# Changing an antibody against a Microviridae nonstructural protein

The target, a nonstructural protein from unclassified Microviridae (possibly one domain of it): MHRKRVTMIQKMFSIYDQKSGTFHVPFFKPTHGEAERDFRSAVNDPKSTLNQYPDDFDLYYLGEYDSNVGKFAPLDSPNHCLKAVQCVNPKPLQN

The starting antibody Fv: VH: EVQLVESGGDLVKPGGSLKLSCAASRFTFSEYYMSWVRQTPDKRLEWVATILNKRGKKYYPDSVKGRFTISRDNAKNTLYLQMSSLRSEDTAMYYCARLYEWVPDYWGQGTSVTVSS VL: DVVMTQTPLSLPVSLGDQASISCRSSQSLQRSSGNNFLHWYLQKPGQSPKVLMYKLEPFNSGVSDRFSGSGSGTDFTLKISRVEAEDLGVYFCSQDFDLSITFGAGTKLELK

Co-folded model of the target and the binder:
Amino acid sequence: MHRKRVTMIQKMFSIYDQKSGTFHVPFFKPTHGEAERDFRSAVNDPKSTLNQYPDDFDLYYLGEYDSNVGKFAPLDSPNHCLKAVQCVNPKPLQN
Amino acid sequence: EVQLVESGGDLVKPGGSLKLSCAASRFTFSEYYMSWVRQTPDKRLEWVATILNKRGKKYYPDSVKGRFTISRDNAKNTLYLQMSSLRSEDTAMYYCARLYEWVPDYWGQGTSVTVSS
Amino acid sequence: DVVMTQTPLSLPVSLGDQASISCRSSQSLQRSSGNNFLHWYLQKPGQSPKVLMYKLEPFNSGVSDRFSGSGSGTDFTLKISRVEAEDLGVYFCSQDFDLSITFGAGTKLELK
């Protein structure tokens, strides 16, 4: 089996719901940028709960996962990335 | 281009009340968060209030919380600031602002409020 | 409250000079992704403030490439490579890290 050391590390993220006091099922992305882009896209989707209640949701970074060895390296505590309420924008920036 | 026109600024005595208005045009007002930001006579800028566009949740700094109320009427494209228990430190030029995300990006011309005996 | 401290408060220049304005926050404005929640405004004489830099980058294509933002955490700098007359006015830094917006006291860029 061929593997690339650097491509086997995934970053683990979750969305915190202030009303329920719980984190959603976590998800993995290779970078913070990809997780934040997907989070911003969900916040600006009019069908999403994040769009309806943006003041209830925050994106957190939880740790890393090495898929090559099945080892999870959690942070000591979740690191805050974004507040959904700071991501709502009907007119995104243009280049 | 975005247009925001504030009105209702006046001279009032300490302890008094005043309601400011902001007429918005040339953008879809109901899709945007809106804020009030004031500039005091020494030219410092102070954020006063923010209101979300959907459920209308309101945010304030401690300096005005309980005394000021931000509100909006999306049918009239109008933002309001109800001020009560006014103090001399509330003397300022009050700007209406549209937000890009959480950052005021377009500001009106302002309306002047003076709180003096 | 996050206190924003700008230096200098007044910056006299000649046209064509390089200018540098400092902003320091009482708390880190950086999230785990490296994003800094630090912005710059310019208020030209007789006008209301306009956002110039958003998270250290030009807000839109109308912002001259003579402006650059740098720094991280608590220490930030706005630089103007060649000052033009249209750059004169008061520059404010601001933060929105935890939704409570605060501004620096301003730096007046003015002709000598």
């Amino acid at each position: 089996m061929h593997r690339k050391r650097v491509t086997m590390i995934q970053k683990m993220f979750s969305i915190y719901d202030q009303k329920s006091g719980t984190f959603h099922v976590p998800f993995f992305k290779p970078t913070h940028g990809e997780a934040e882009r997907d989070f911003r896209s969900a916040v600006n989707d009019p069908k999403s709960t994040l769009n309806q209640y943006p003041d209830d949701f925050d994106l957190y970074y939880l740790g890393e996962y090495d898929s090559n060895v099945g080892k999870f390296a959690p942070l000591d505590s979740p690191n805050h990335c974004l507040k959904a309420v700071q991501c709502v924008n009907p007119k995104p920036l243009q280049n | 281009e975005v247009q925001l026109v504030e009105s209702g600024g006046d001279l009032v005595k300490p302890g008094g009340s005043l309601k400011l208005s902001c007429a918005a045009s040339r953008f879809t007002f109901s899709e945007y968060y809106m804020s009030w930001v004031r500039q005091t006579p020494d030219k410092r800028l102070e954020w006063v209030a923010t209101i979300l566009n959907k459920r209308g949740k309101k945010y304030y700094p401690d300096s005005v919380k309980g005394r000021f109320t931000i509100s909006r009427d999306n049918a009239k494209n109008t933002l309001y600031l109800q001020m009560s228990s006014l103090r001399s430190e509330d003397t300022a030029m009050y700007y209406c602002a549209r937000l890009y995300e959480w950052v005021p990006d377009y500001w009106g011309q302002g309306t002047s409020v003076t709180v003096s005996s | 409250d996050v206190v924003m401290t700008q230096t200098p408060l007044s910056l006299p220049v000649s046209l064509g000079d390089q200018a540098s304005i400092s902003c320091r926050s009482s708390q880190s404005l950086q999230r785990s992704s490296g994003n800094n929640f630090l912005h710059w405004y310019l208020q030209k004489p007789g006008q209301s403030p306009k956002v110039l830099m958003y998270k250290l980058e030009p807000f839109n294509s109308g912002v001259s490439d003579r402006f650059s933002g740098s720094g991280s955490g608590t220490d930030f700098t706005l630089k103007i490579s060649r000052v033009e007359a249209e750059d004169l006015g008061v520059y404010f830094c601001s933060q929105d890290f935890d939704l409570s917006i605060t501004f620096g006291a301003g730096t007046k860029l003015e002709l000598k």

The site centers on target residues 79 to 93, with H32, E36, R40 and the stretch from N51 to D55 alongside. Binder residues carry H: (heavy chain) or L: (light chain), target residues have no prefix, and numbering is sequential along each chain. All structures are models, and all binding outcomes are predictions from them, not measurements. Each step changes the incumbent, the best design so far.

## Step 1: H:W102->F, L:R31->K, L:F97->T

H:W102 rests on V85 and Q86. L:R31 hydrogen-bonds to H80 and touches C81 near the like-charged K83, while L:F97 grazes K83 and Q86. Is the variant a stronger binder than the incumbent, or a weaker one?

A weaker one, by prediction. No reliable pose emerges, though the smaller ring may cover V85 less well.

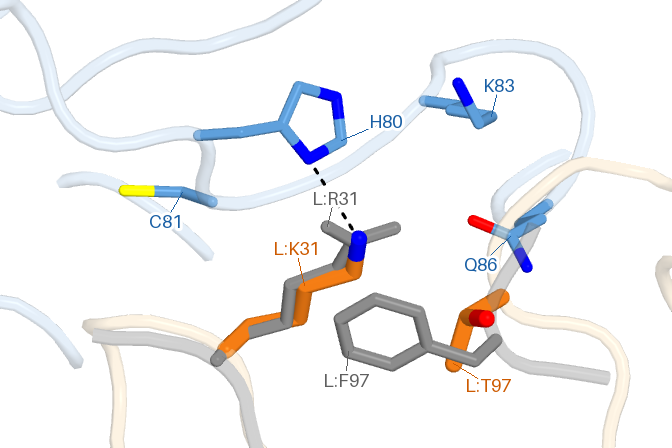
L:R31->K and L:F97->T beside H80, C81, K83 and Q86, with old side chains gray, new ones orange and target residues blue. The close-ups each come from a single predicted structure, whose polar contacts are dashed; only those that persist from model to model count as bonds in the text.

## Step 2: H:K57->H, L:D96->Y, L:D98->H

H:K57 forms a salt bridge with D55, L:D96 hydrogen-bonds to Q86, and L:D98 brushes K83. Good idea or bad idea for binding?

Bad idea: predicted binding drops sharply. The pose is uncertain, but tyrosine may be too bulky beside Q86.

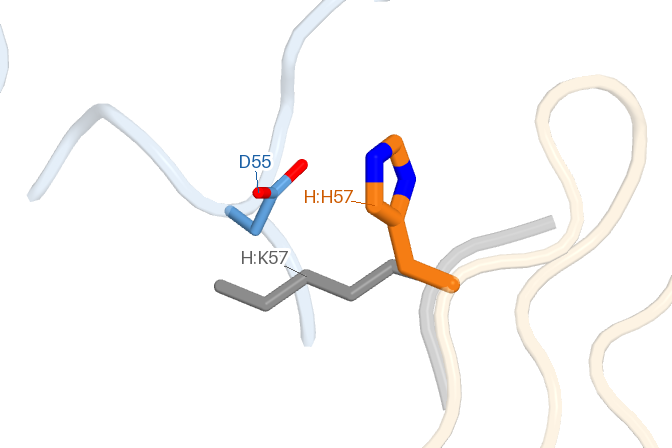
H:K57->H near D55, with the variant laid onto the earlier design's pose.

## Step 3: L:S32->N, L:F59->Y

L:S32 lies against N79, and L:F59 against L93. Are these changes worth making?

Probably not; binding is predicted to fall steeply. Both add polar atoms, which can be costly to bury, but without a dependable pose that is a guess.

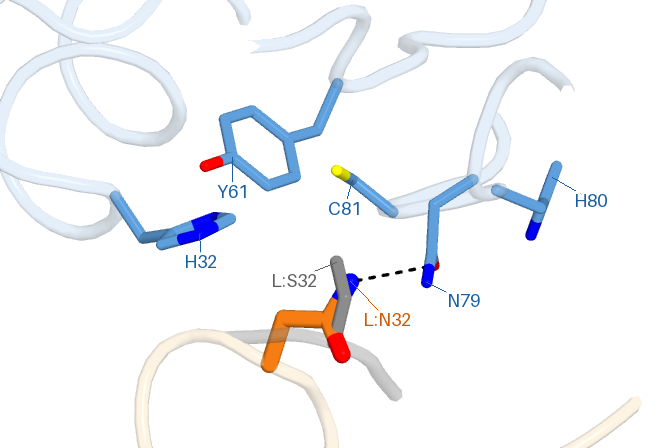
L:S32->N among H32, Y61, N79, H80 and C81.

## Step 4: L:K55->I, L:F97->L, L:D98->Y

L:K55 sits near R40, another positive charge. L:F97 skims K83 and Q86, and L:D98 skims K83. How do the changes affect affinity?

They probably lower it a great deal. Removing a like charge sounds helpful, yet the model cannot place this variant with confidence, and the cause stays unknown.

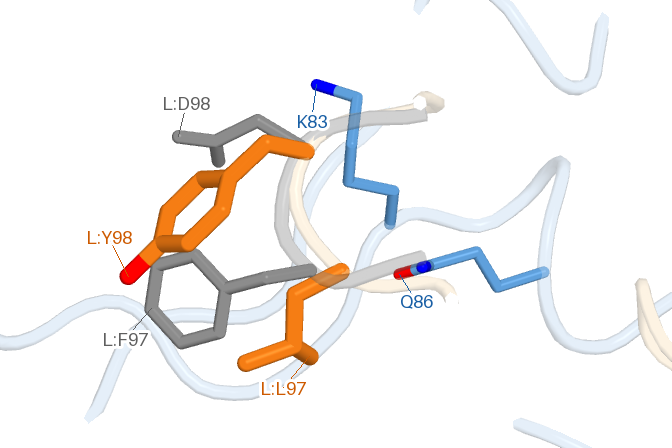
L:F97->L and L:D98->Y near K83 and Q86.

## Step 5: H:V103->L, L:S33->A

H:V103 makes no lasting target contact. L:S33 touches H32 and hydrogen-bonds to E36. Should you expect a boost in binding?

Yes, a boost is predicted, and this becomes the incumbent, carrying both changes forward. Alanine keeps the H32 contact without the E36 bond, and H:L103 stays off the target. Elsewhere H:R55 gains a salt bridge with D55 and a bond to the Q52 backbone, and L:S32 bonds to H32, while L:D96 loses its side-chain bond to Q86. The benefit may come from the loops settling differently.

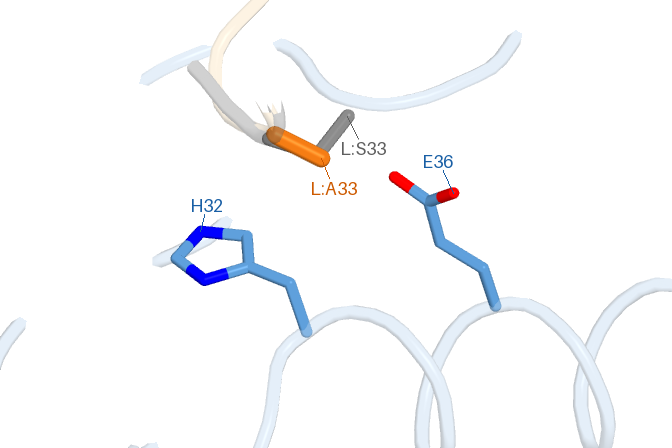
L:S33->A beside H32 and E36.

## Step 6: H:Y33->F, L:S32->L, L:D96->S

H:Y33 covers V85 and V88 and bonds to the V85 backbone. L:S32 bonds to H32 and H80 and touches N79 and C81. L:D96 holds Q86 by a backbone hydrogen bond. Stronger or weaker than the incumbent?

Stronger, by prediction, so all three changes enter the new incumbent. H:F33 still covers both valines, L:L32 nestles against H32 and Y61, and L:S96 keeps the backbone bond. H:E101 gains bonds to V88 and N89, though the H:K57 salt bridge and the bonds from H:R55 to Q52 and L:R31 to H80 disappear. Nonpolar side chains plausibly suit the valines and aromatic rings, but no single change can take the credit.

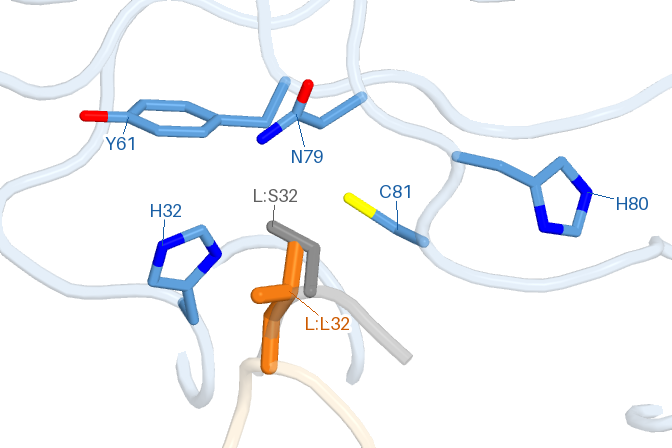
L:S32->L among H32, Y61, N79, H80 and C81.

## Step 7: H:F33->Y, L:A33->S, L:S100->T

H:F33 sits on V85 and V88, L:A33 meets H32 and E36, and L:S100 has no stable contact. Good idea or bad idea?

Bad idea, with a large predicted drop. Tyrosine still covers the valines, serine bonds to E36 again, and the H:K57 salt bridge returns. The contacts do not explain the loss; perhaps the restored hydroxyls cost more to bury than they repay.

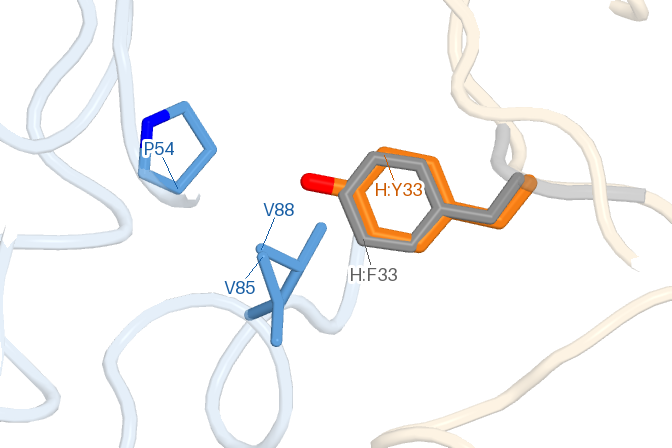
H:F33->Y near P54, V85 and V88.

## Step 8: H:E101->L, L:F37->A

H:E101 forms a salt bridge with R40, touches C87, and bonds to N89 and, backbone to backbone, to V88. L:F37 leans on L82. Worth trying?

Probably not; a fall in binding is predicted. Leucine keeps the packing and backbone bond but loses the salt bridge and N89 bond. Alanine no longer reaches L82, and L:R31 and L:S96 lose their bonds to Q86. Leaving R40 without its acidic partner likely contributes.

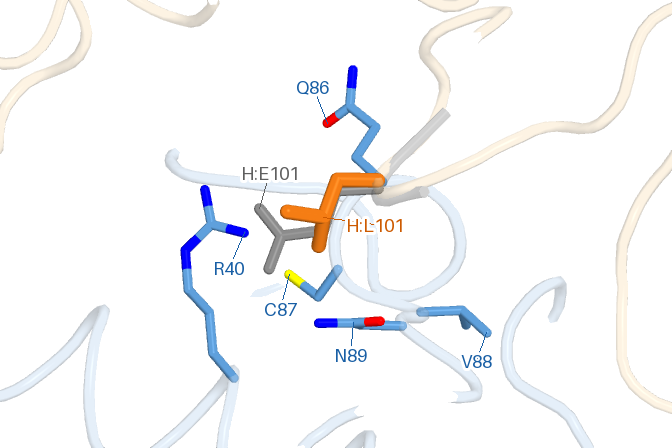
H:E101->L beside R40, Q86, C87, V88 and N89.

## Step 9: L:R31->Y, L:A33->R, L:N35->H

L:R31 bonds to Q86 and the C81 backbone, L:A33 lies against H32 and E36, and L:N35 bonds to E36. What happens to affinity?

It is predicted to plunge. Tyrosine keeps the C81 bond and touches L82 but loses Q86. Arginine finds no steady partner, despite the nearby acid, and histidine only grazes E36. These larger residues may not fit this stretch of the loop.

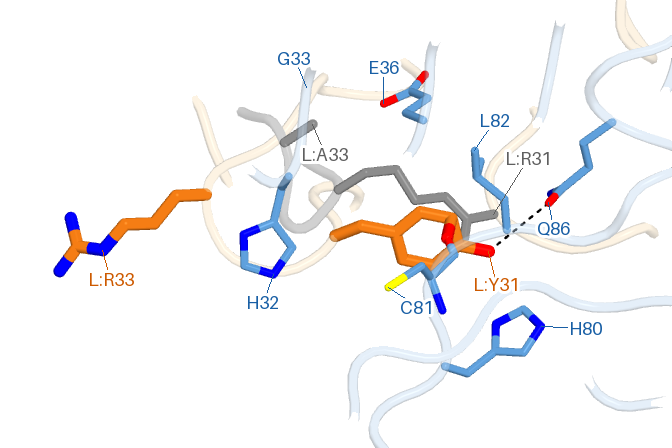
L:R31->Y and L:A33->R near H32, E36, C81, L82 and Q86.

## Step 10: L:L32->P, L:F37->Y

L:L32 rests against H32 and Y61, and L:F37 against L82. Should you expect tighter binding?

No, predicted binding stays about the same, and the incumbent stands. Proline keeps H32 and trades Y61 for C81. Tyrosine lightly touches E36, R40 and L82, and L:N35 loses its E36 bond. Either nonpolar residue seems to serve beside H32, unless the two changes offset each other.

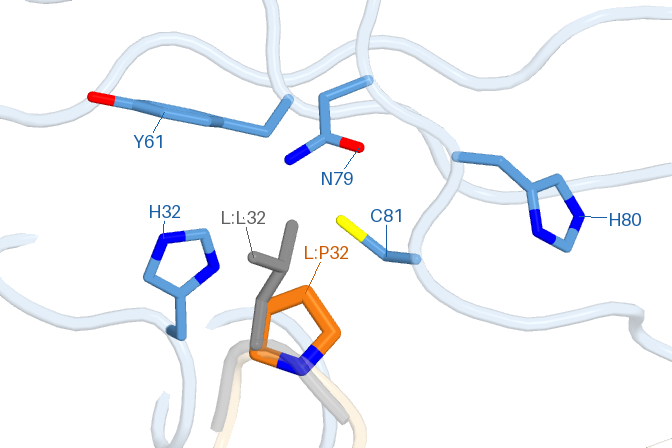
L:L32->P among H32, Y61, N79, H80 and C81.

## Step 11: H:T28->A, H:L52->Y, H:Y100->P

H:T28 brushes L93, H:L52 spans D55 and V85, and H:Y100 lies on N89. A stronger binder or a weaker one?

Much weaker, the prediction says. Alanine leaves L93 and L:R31 loses its C81 bond, but tyrosine and proline keep their predecessors' partners. The contacts say little here; crowding at H:52 or a proline-distorted loop could be responsible.

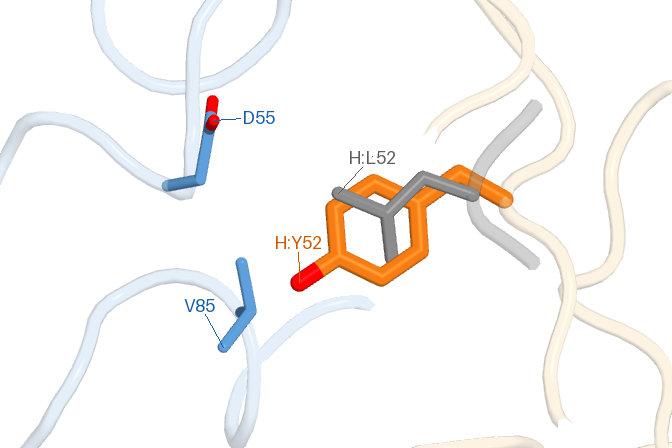
H:L52->Y beside D55 and V85.

## Step 12: H:F33->L, L:S96->L

H:F33 covers V85 and V88, and L:S96 has a backbone bond to Q86. Good idea or bad idea?

Bad idea; modeled binding falls a long way. H:L33 reaches only V88. L:L96 keeps the backbone bond, but H:W102 loses Q86 and L:N35 loses its E36 bond. Covering both valines may take a ring, and extra bulk at L:96 may unsettle the packing around Q86.

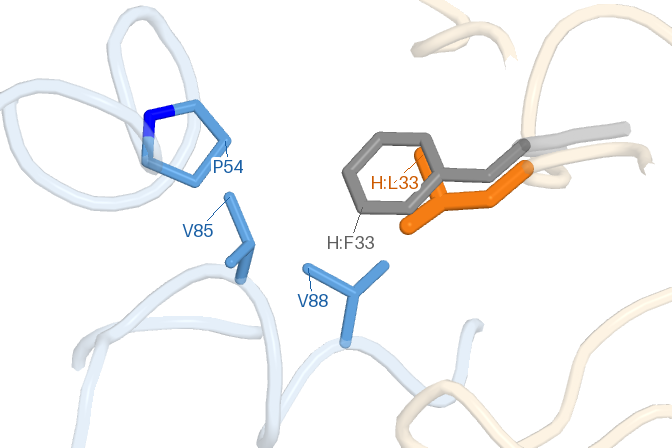
H:F33->L near P54, V85 and V88.

## Step 13: H:E31->D, H:K54->L, L:D98->E

H:E31 touches P90, H:K54 bonds to N51 and lies along Q52, and L:D98 grazes Q86. Are these worth it?

Not for binding; little change is expected, so the incumbent stays. Both acids keep their contacts. Leucine retains Q52 without bonding to N51, and the H:K57 salt bridge reappears. The N51 bonds seem dispensable, perhaps because water can replace them, though the bridge may compensate.

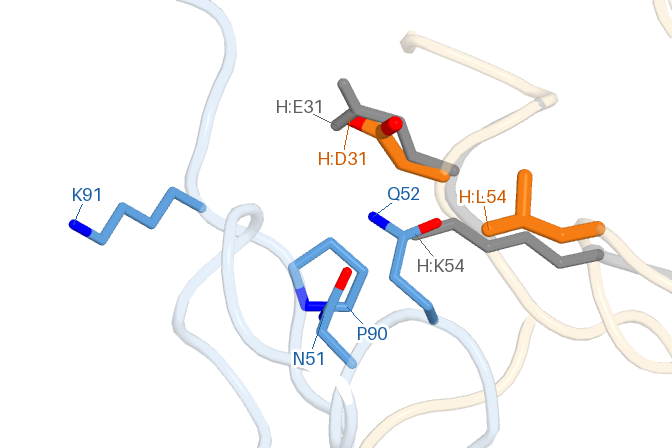
H:K54->L and H:E31->D with N51, Q52, P90 and K91.

## Step 14: H:L52->I, L:R31->Y

H:L52 contacts D55 and V85, while L:R31 bonds to Q86 and the C81 backbone. How does affinity respond?

It is predicted to drop heavily. Isoleucine, branching closer to the backbone, misses V85, and H:K54 loses a bond to N51. Tyrosine rests on L82 and makes neither of arginine's bonds. As in step 9, it seems a poor substitute for a long, flexible hydrogen-bond donor.

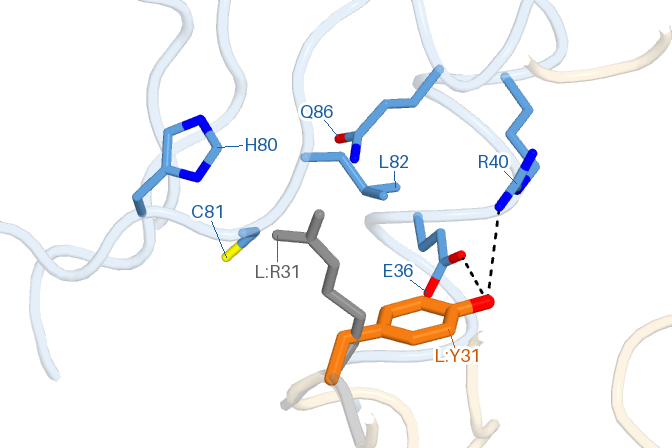
L:R31->Y near H80, C81, L82 and Q86.

## Step 15: H:T28->R, H:Y32->R, H:R55->N

H:T28 skims L93, and H:Y32 lies on P90 and bonds to its backbone. H:R55 touches Y53 and forms salt bridges with D55 and D56, near the like-charged K19. Should you expect a boost?

No, expect a decline. H:R28 settles on L93, but H:R32 touches P90 without the bond, and asparagine offers only a hydrogen bond to D55. L:R31 swaps its C81 bond for H80, and L:N35 loses its E36 bond. Giving up a positive charge against paired aspartates is one likely cost.

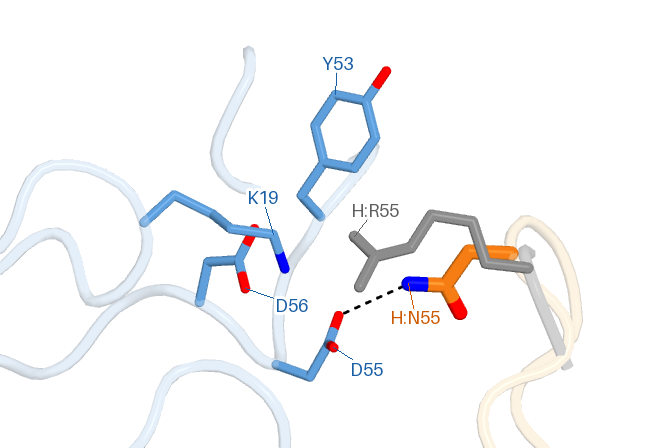
H:R55->N near K19, Y53, D55 and D56.

## Step 16: H:Y32->M, H:K57->Y, L:N35->F

H:Y32 lies on P90 and bonds to it, H:K57 rests against D55, and L:N35 bonds to E36. Stronger or weaker?

Far weaker, by prediction, with no trustworthy pose. Placing bulky, uncharged rings beside two target acids may be part of the reason.

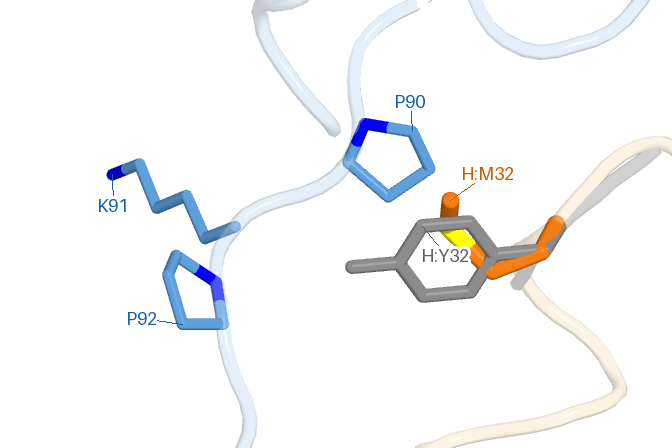
H:Y32->M near P90, K91 and P92, with the variant laid onto the earlier design's pose.

## The best design

The step 6 design is the best overall, carrying H:Y33->F, H:V103->L, L:S32->L, L:S33->A and L:D96->S. It is predicted to bind far better than the start, with a confidently modeled interface.

Its sequence: VH: EVQLVESGGDLVKPGGSLKLSCAASRFTFSEYFMSWVRQTPDKRLEWVATILNKRGKKYYPDSVKGRFTISRDNAKNTLYLQMSSLRSEDTAMYYCARLYEWLPDYWGQGTSVTVSS VL: DVVMTQTPLSLPVSLGDQASISCRSSQSLQRLAGNNFLHWYLQKPGQSPKVLMYKLEPFNSGVSDRFSGSGSGTDFTLKISRVEAEDLGVYFCSQSFDLSITFGAGTKLELK

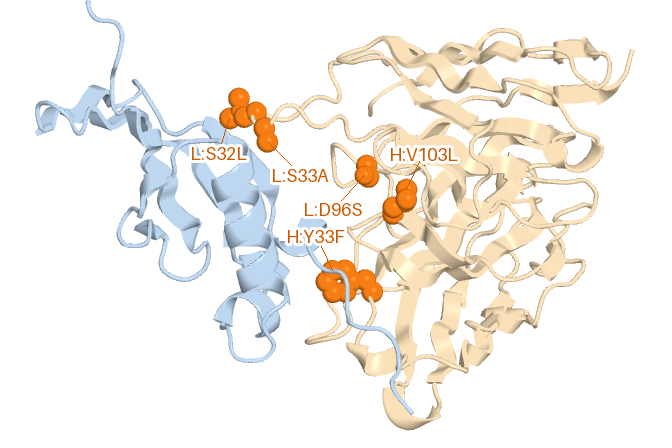
The whole final complex, target pale blue and binder pale orange, with side chains that differ from the start as orange spheres.

## What this target wants

Every step combines changes, so these preferences are inferences. The predictions favor nonpolar cover over V85 and V88, with phenylalanine at H:33, leucine at H:52 and tryptophan at H:102. Beside H32 they favor leucine or proline at L:32 and a small alanine at L:33.

Around that packing, they favor matched polar partners: glutamate at H:101 for R40 and N89, arginine at H:55 for D55 and D56, arginine at L:31 for C81 and Q86, and tyrosine at H:32 for P90. Serine suits L:96, where the backbone holds Q86. H:31, H:54 and L:98 appear more forgiving.

The predictions argue against bulk at L:33, L:35 and L:96, tyrosine at L:31, and restoring the hydroxyls at H:33 and L:33 together. They also give little reason to chase a salt bridge between H:K57 and D55, which returns in several variants without any predicted gain in binding.